# Designing a minibinder against Akkermansia tail protein X

A tryptophan sits just after two consecutive prolines near the C-terminus of our target, tail protein X from Akkermansia. The design partner is an 88-residue helical minibinder.

Target: MPDTTGIIYTAKAGDTWDRLAFNAWTDEGLMHLLIAANPDLASIVVFEGGEKVLIPDIEEPQHTESLPPWRKGE

Starting binder: SLLRLRLRRESESMFEDFVARVEEILKDVPPAHRDLIIGAGERSLQRVIDAIDDPSVSEDEARRRVRLLRQDFNNLVESAELMAAANN

Predicted complex (target, then binder):
């Protein structure tokens, strides 16, 4: 069962996927998660306003290949 | 340093490959879609180039940021694929 916990955001005219991802998670690169959560809206580039956008809660599984800095330099 | 020069060239090469992938995926849709995706990739590249050129950023950290840049490009390609499926 996919996790549907999140916020419904009503888009404003001029919103774009990259801006929405940045505002939601401070990371434009996560827009793929927004688009995947809203398949009926995926063809949009610039929102006209009024669209209901699901902004899912995410676990942050990023940076899976990082060494901790203290391990390298300490 | 030679490492930083190599990291910059690697980052730029990854960006060129990313642009080519996005242009192919979105070739049959209006250009605004690819412009949005490529614009996000340009900003990610610039942040990594700035870090590579910053002497206060260690070489290990610069390597990490280049590795993460590859992941950012792969995620942006996924965005392009989702847009292409919705437009075709």
């Amino acid at each position: 069962m996919p996790d549907t916990t999140g916020i419904i955001y009503t888009a404003k005219a001029g919103d774009t996927w990259d801006r929405l991802a940045f505002n939601a998670w401070t990371d434009e690169g996560l827009m793929h998660l927004l688009i995947a959560a809203n398949p009926d809206l995926a063809s949009i580039v610039v929102f006209e306003g009024g669209e209901k956008v699901l902004i899912p809660d995410i676990e942050e599984p990023q940076h899976t290949e990082s060494l901790p800095p203290w391990r390298k330099g300490e | 340093s030679l490492l930083r020069l190599r990291l910059r060239r690697e980052s730029e090469s990854m960006f060129e490959d990313f642009v080519a992938r996005v242009e192919e995926i979105l070739k049959d849709v209006p250009p605004a879609h690819r412009d949005l995706i490529i614009g996000a990739g340009e900003r990610s590249l610039q942040r990594v180039i700035d870090a590579i050129d910053d002497p206060s950023v260690s070489e290990d950290e610069a390597r990490r940021r280049v590795r993460l840049l590859r992941q950012d490009f792969n995620n942006l390609v996924e965005s392009a694929e989702l847009m292409a499926a919705a437009n075709n």

All structures and changes in binding here come from prediction, not from measurement.

At the start, binder helix 2 lies against the target's Met31 and Val45 and forms salt bridges with its Asp18 and Glu28. Helix 3 runs along the target's Met31, His32 and Ile35. Each step mutates the incumbent, the best binder so far.

## Step 1: Tyrosine in place of Leu68

Binder Leu68, on helix 3, rests against the target's His63. Tyrosine here is predicted to be neutral, so the starting design stays. The ring meets the same histidine and finds no additional partner, which may be why little changes.

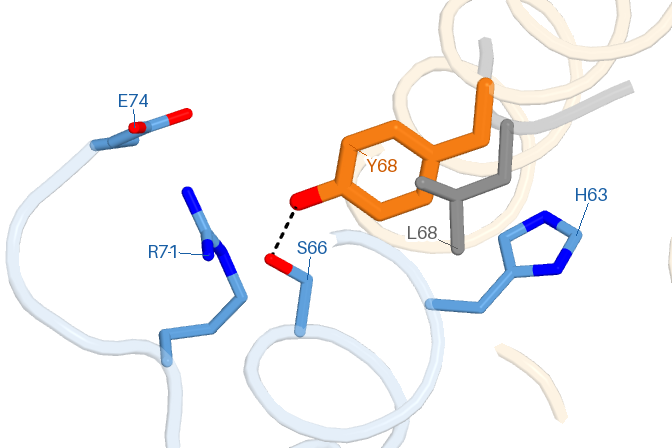
Tyrosine (orange) in place of Leu68 (gray), with target residues in blue, including His63 and Ser66. Dashes in these pictures mark polar contacts in a single prediction; the text follows the consensus of the predictions, so the two can differ.

## Step 2: Aspartate in place of Asn75, methionine in place of Leu82

Both original residues contact the target's His32, and Leu82 also reaches its Ile35 and Ala36. The pair is expected to reduce affinity and is dropped. No reliable pose emerges, so the contacts cannot say which mutation is responsible.

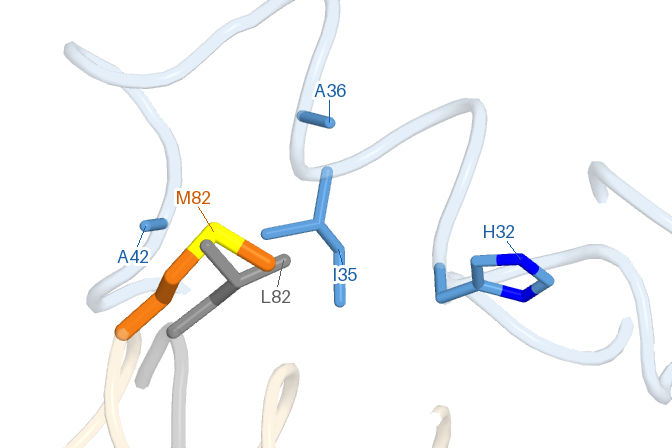
Methionine in place of Leu82, with target His32, Ile35 and Ala36.

## Step 3: Threonine in place of Asn75, tyrosine in place of Glu78

Asn75 and Glu78 both lean on the target's His32. Replacing them is predicted to be harmful, and the incumbent stands. Again the binding mode is uncertain. Perhaps the fit around the histidine is sensitive to side-chain shape.

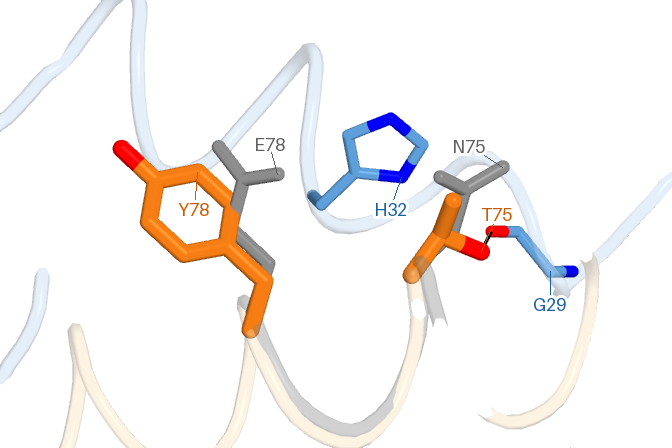
Threonine in place of Asn75 and tyrosine in place of Glu78, with target Gly29 and His32.

## Step 4: Tryptophan in place of Arg65, tyrosine in place of Leu68

Arg65 has no consistent target partner, while Leu68 touches the target's His63. This combination is predicted to stabilize the complex greatly and becomes the incumbent.

Trp65 lies against target Pro69 and Trp70. Tyr68 now hydrogen-bonds to target Asp27 and contacts the stretch from Leu67 to Trp70. Binder Arg47 also gains target Phe22 and Trp70. Aromatic faces pack well on proline rings, so the two residues probably hold this C-terminal segment together. Tyrosine alone made no difference, which implicates the tryptophan, though it is never tested without the tyrosine.

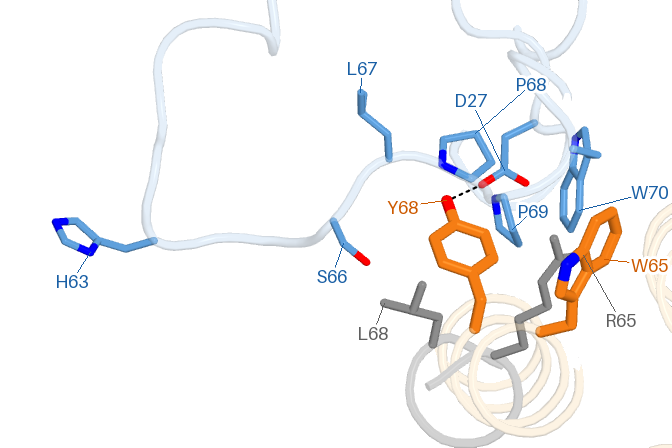
Tryptophan in place of Arg65 and tyrosine in place of Leu68, with target Asp27 and Leu67 through Trp70.

## Step 5: Tryptophan in place of Leu36

Leu36, on helix 2, nestles among the target's Thr16, Asp18, Met31 and Val45. Tryptophan is predicted to be highly deleterious and is discarded. The complex has no dependable pose, plausibly because an indole is too bulky for this space.

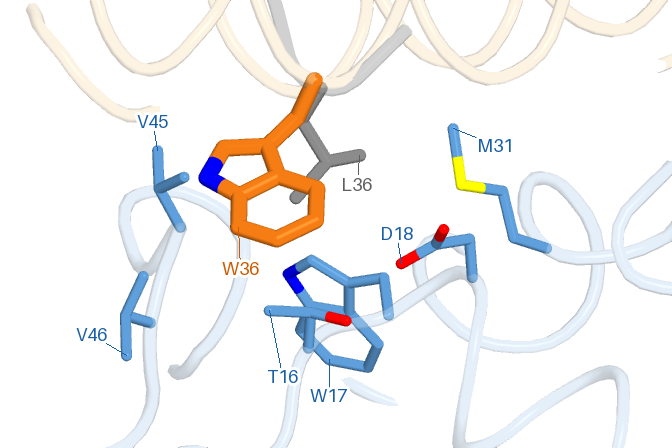
Tryptophan in place of Leu36, with target Thr16, Asp18, Met31 and Val45.

## Step 6: Isoleucine in place of Arg43, leucine in place of Ser44

Arg43 forms salt bridges with the target's Asp18 and Glu28, while Ser44 only grazes its Glu28 and Trp70. The double mutant underperforms in silico and is set aside. Ile43 hardly reaches the two acids, and Leu44 merely brushes target Asp27 through Gly29. The salt bridges seem to be lost with little packing in return.

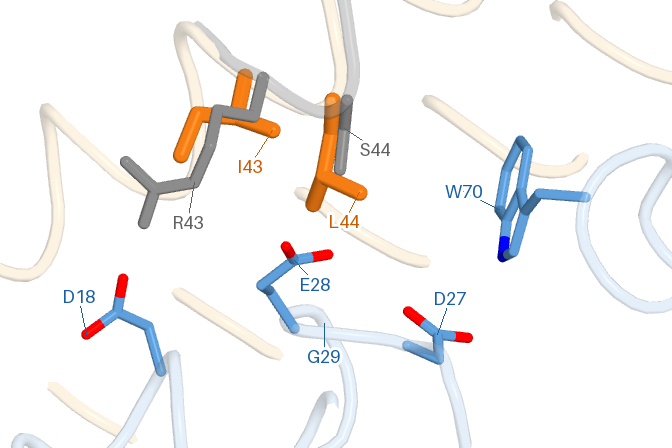
Isoleucine in place of Arg43 and leucine in place of Ser44, with target Asp18, Glu28 and Trp70.

## Step 7: Tyrosine in place of Glu78 and of Ser79

Glu78 touches the target's His32. Ser79 fits against its Met31 and His32 and hydrogen-bonds to the histidine's backbone. Two tyrosines are expected to reduce affinity sharply, so the incumbent stays. No trustworthy pose remains. Crowding where the small serine sat is a reasonable guess, but neither mutation is isolated.

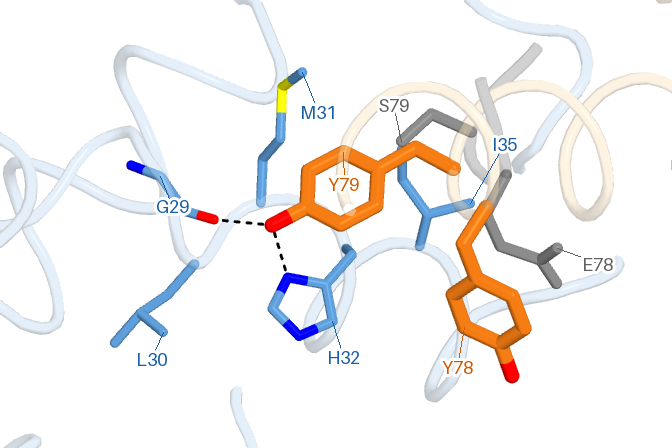
Tyrosine in place of Glu78 and of Ser79, with target Met31, His32 and Ile35.

## Step 8: Arginine in place of Ser13

Ser13, on helix 1, makes no lasting target contact. Arginine is predicted to be harmless but offers no gain and is not kept. It likewise stays clear of the interface.

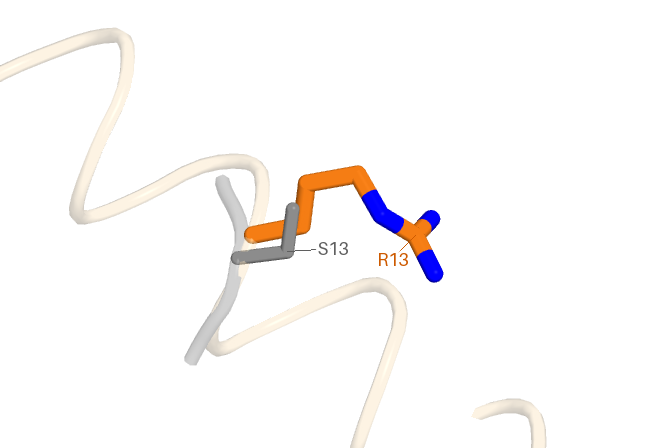
Arginine in place of Ser13, with no target residue near enough to draw.

## Step 9: Asparagine in place of Ala40, glutamine in place of Asn75

Ala40 sits against the target's Glu28, and Asn75 against its His32. Together the mutations are predicted to destabilize the complex severely, and they are rejected.

Both new amides form hydrogen bonds, Asn40 to the Glu28 backbone and Gln75 to His32. However, binder Leu36 loses target Thr16 and Val45, and binder Ile37 loses target Met31. The new bonds and a few contacts gained elsewhere apparently fail to repay that packing.

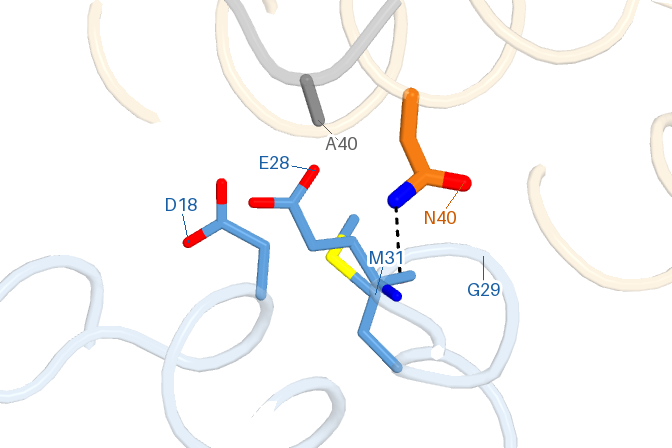
Asparagine in place of Ala40, with target Glu28 and Met31.

## Step 10: Isoleucine in place of Arg43

This time Arg43, the partner of target Asp18 and Glu28, changes alone. The mutation is predicted to be very harmful and is dropped. Ile43 touches Glu28 but cannot pair with its charge, and the pose shifts. In this background, the salt bridges probably help position helix 2.

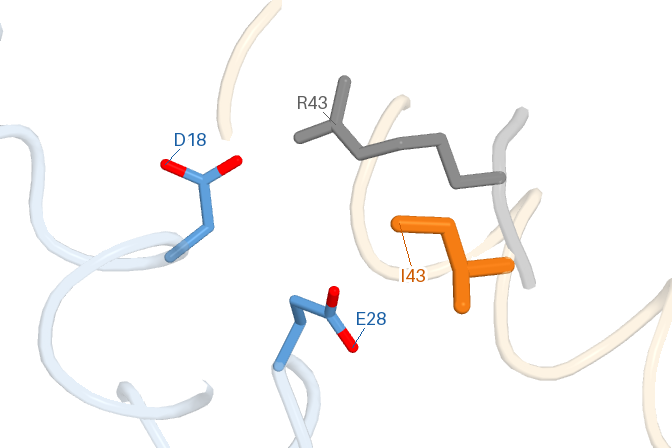
Isoleucine in place of Arg43, with target Asp18 and Glu28.

## Step 11: Threonine in place of Trp65

Trp65 covers the target's Pro69 and Trp70. With threonine, the design underperforms badly in silico, so tryptophan stays. Thr65 retains Trp70 but misses Pro69, and binder Arg64 loses its hydrogen bond to the backbone of target Leu67. This single mutation supports the idea that a broad ring steadies the segment.

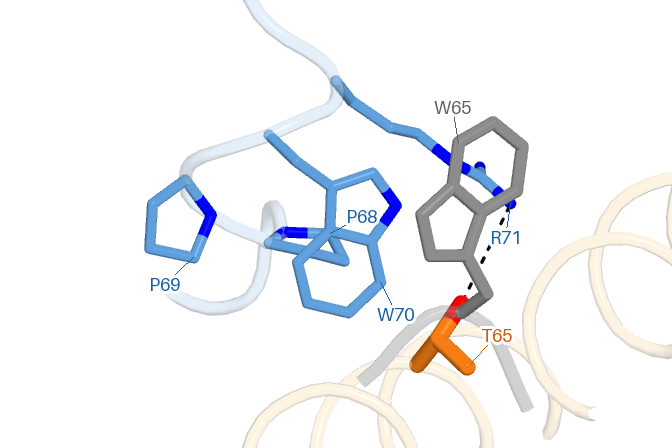
Threonine in place of Trp65, with target Pro69 and Trp70.

## Step 12: Histidine in place of Leu36, lysine in place of Tyr68

Leu36 contacts the target's Thr16, Asp18, Met31 and Val45, while Tyr68 links its Asp27 to Leu67 through Trp70. A large drop in affinity is expected, and neither mutation is kept. His36 misses Met31. Lys68 forms a salt bridge with Asp27 but gives up Pro69 and Trp70. Lost nonpolar contact at either position could be the cause.

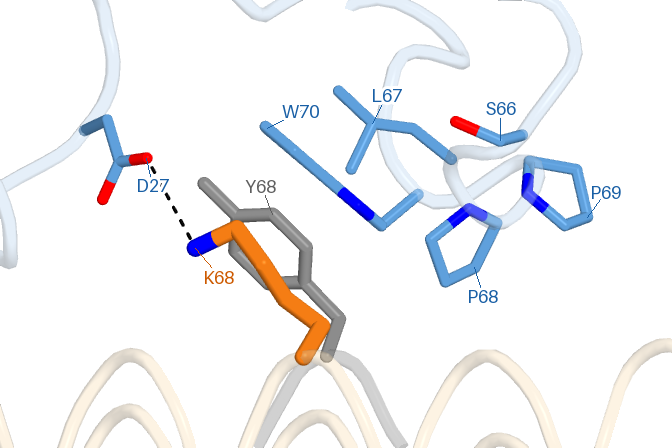
Lysine in place of Tyr68, with target Asp27 and Leu67 through Trp70.

## Step 13: Leucine in place of Ala62

Ala62, on helix 3, has no regular contact with the target. Leucine is predicted to be beneficial and joins the incumbent. It has no steady target partner either, so the contacts do not explain the gain.

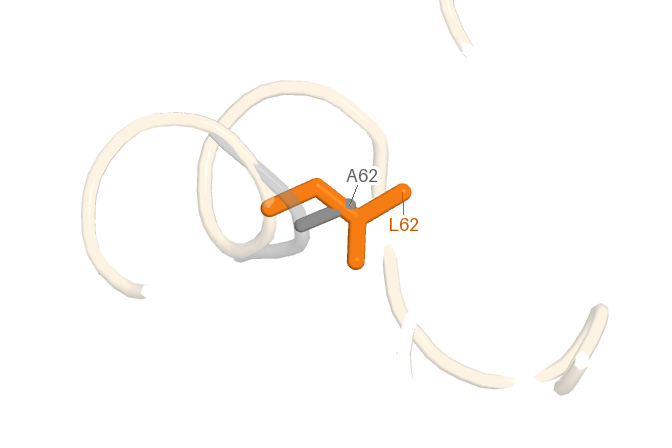
Leucine in place of Ala62, with no target residue within drawing range.

## Step 14: Valine in place of Ala40, threonine in place of Tyr68

Ala40 touches the target's Glu28, and Tyr68 bridges its Asp27 and C-terminal segment. This pair is predicted to be deleterious, leaving the incumbent unchanged. Val40 adds target Asp18, but Thr68 only skims target Ser66, and binder Leu36 and Ile37 both leave target Met31. Losing the ring and shifting helix 2 may both contribute.

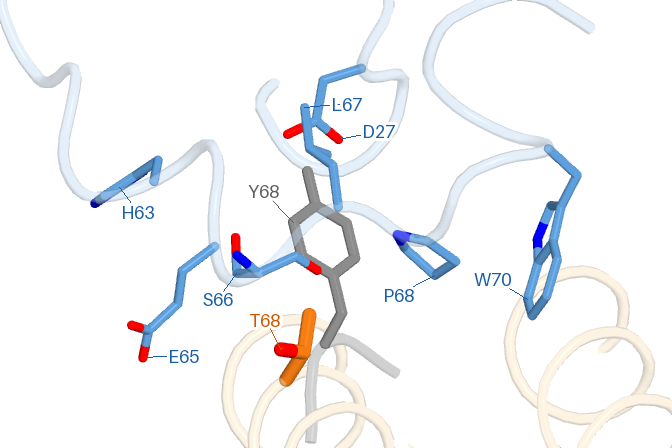
Threonine in place of Tyr68, with target Asp27, Ser66, Leu67 and Trp70.

## Step 15: Glutamate in place of Trp65, tryptophan in place of Asn87

Trp65 rests on the target's Pro69 and Trp70, while Asn87 scarcely reaches its Ser43. The mutations are predicted to destabilize the complex strongly and are discarded. Binder Glu65 forms a salt bridge with target Arg71, and Trp87 contacts Ser43. Yet position 65 loses Pro69, as it did with threonine, making the missing indole the likelier cause.

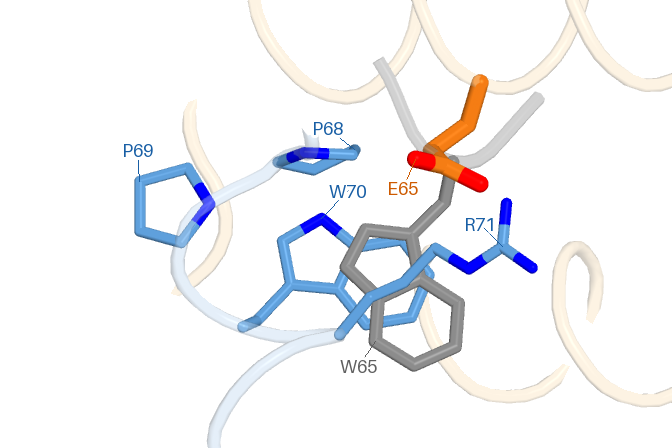
Glutamate in place of Trp65, with target Pro68 through Arg71.

## Step 16: Isoleucine in place of Arg43, leucine in place of Ser44

The mutations of step 6 now meet an incumbent carrying Leu62. Arg43 pairs with target Asp18 and Glu28 but also lies near the like-charged target Arg19. Ser44 lightly touches target Glu28 and Trp70. Here the pair is expected to enhance affinity, and it is carried forward.

Ile43 still makes little contact, but Leu44 now packs against Trp70. Binder Leu36 gains target Trp17 while losing Asp18 and Met31. The leucine's packing, perhaps with relief of charge repulsion, may offset the salt bridges. How Leu62 might enable this is unclear.

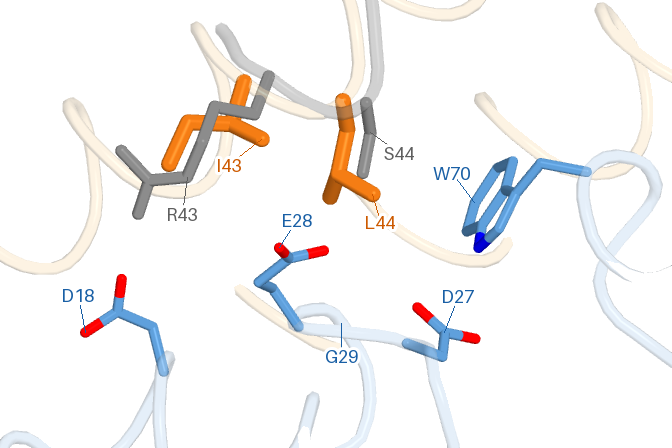
Isoleucine in place of Arg43 and leucine in place of Ser44, with target Asp18, Glu28 and Trp70.

## Step 17: Glutamate in place of Arg64, asparagine in place of Tyr68

Arg64 hydrogen-bonds to the backbone of target Thr64 and Leu67 and touches target Glu65 and Pro69. Tyr68 holds the target's Asp27 and Leu67 through Trp70. Replacing both is predicted to be extremely harmful, and the incumbent stays. Neither new residue makes more than glancing contact, and binder Leu44 and Trp65 both lose target Trp70. The grip on the C-terminal segment appears to unravel.

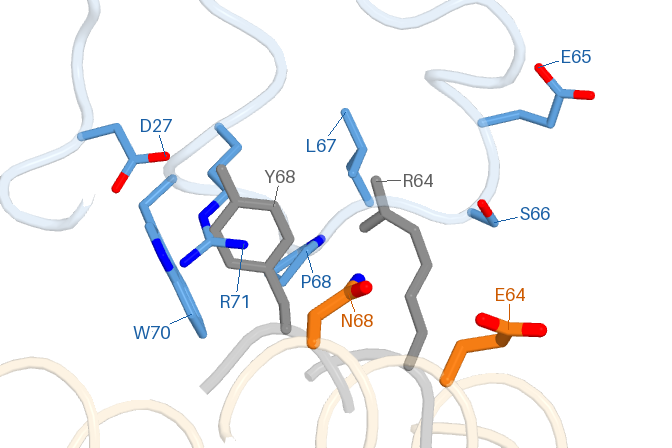
Glutamate in place of Arg64 and asparagine in place of Tyr68, with target Asp27, Glu65, Leu67 and Trp70.

## The resulting design

The best design is that of step 16, carrying Ile43, Leu44, Leu62, Trp65 and Tyr68. It far outperforms the start in silico, with a confidently predicted interface.

Final binder: SLLRLRLRRESESMFEDFVARVEEILKDVPPAHRDLIIGAGEILLQRVIDAIDDPSVSEDELRRWVRYLRQDFNNLVESAELMAAANN

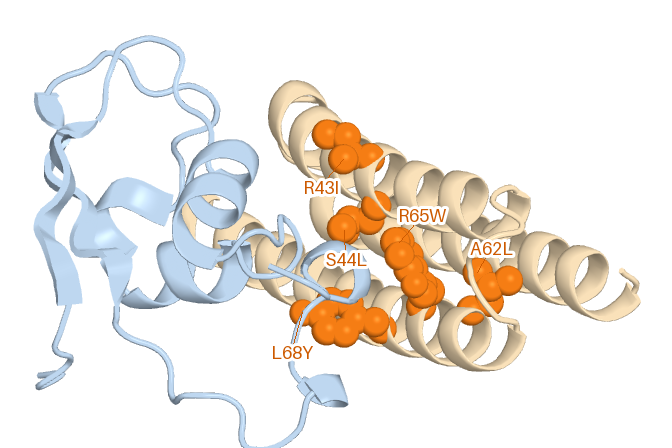
The final complex, with the target pale blue, the binder pale orange and the mutated side chains as orange spheres.

## What this target wants from a binder

The predictions favor enclosing the target's Leu67 through Trp70. Binder position 65 prefers tryptophan, and tyrosine at 68 supplies both a ring and a hydrogen bond to target Asp27. Arg64 holds the neighboring target backbone, while Leu44 and Arg47 add contact with Trp70. Variants that exchange an aromatic for a charged residue fare poorly even when a salt bridge forms.

The original interface looks best preserved: leucine at binder position 36 beside target Val45, small residues at 40 and 79, and Asn75, Glu78 and Leu82 around target His32. Much of that evidence comes from paired mutations, so individual preferences are tentative. Leucine at 62 is favored for reasons the contacts do not reveal.

Finally, the predictions argue against tryptophan at 36, against polar contacts gained at the cost of packing, and against removing binder Arg43 without compensation. Isoleucine there is favored only alongside both Leu44 and Leu62.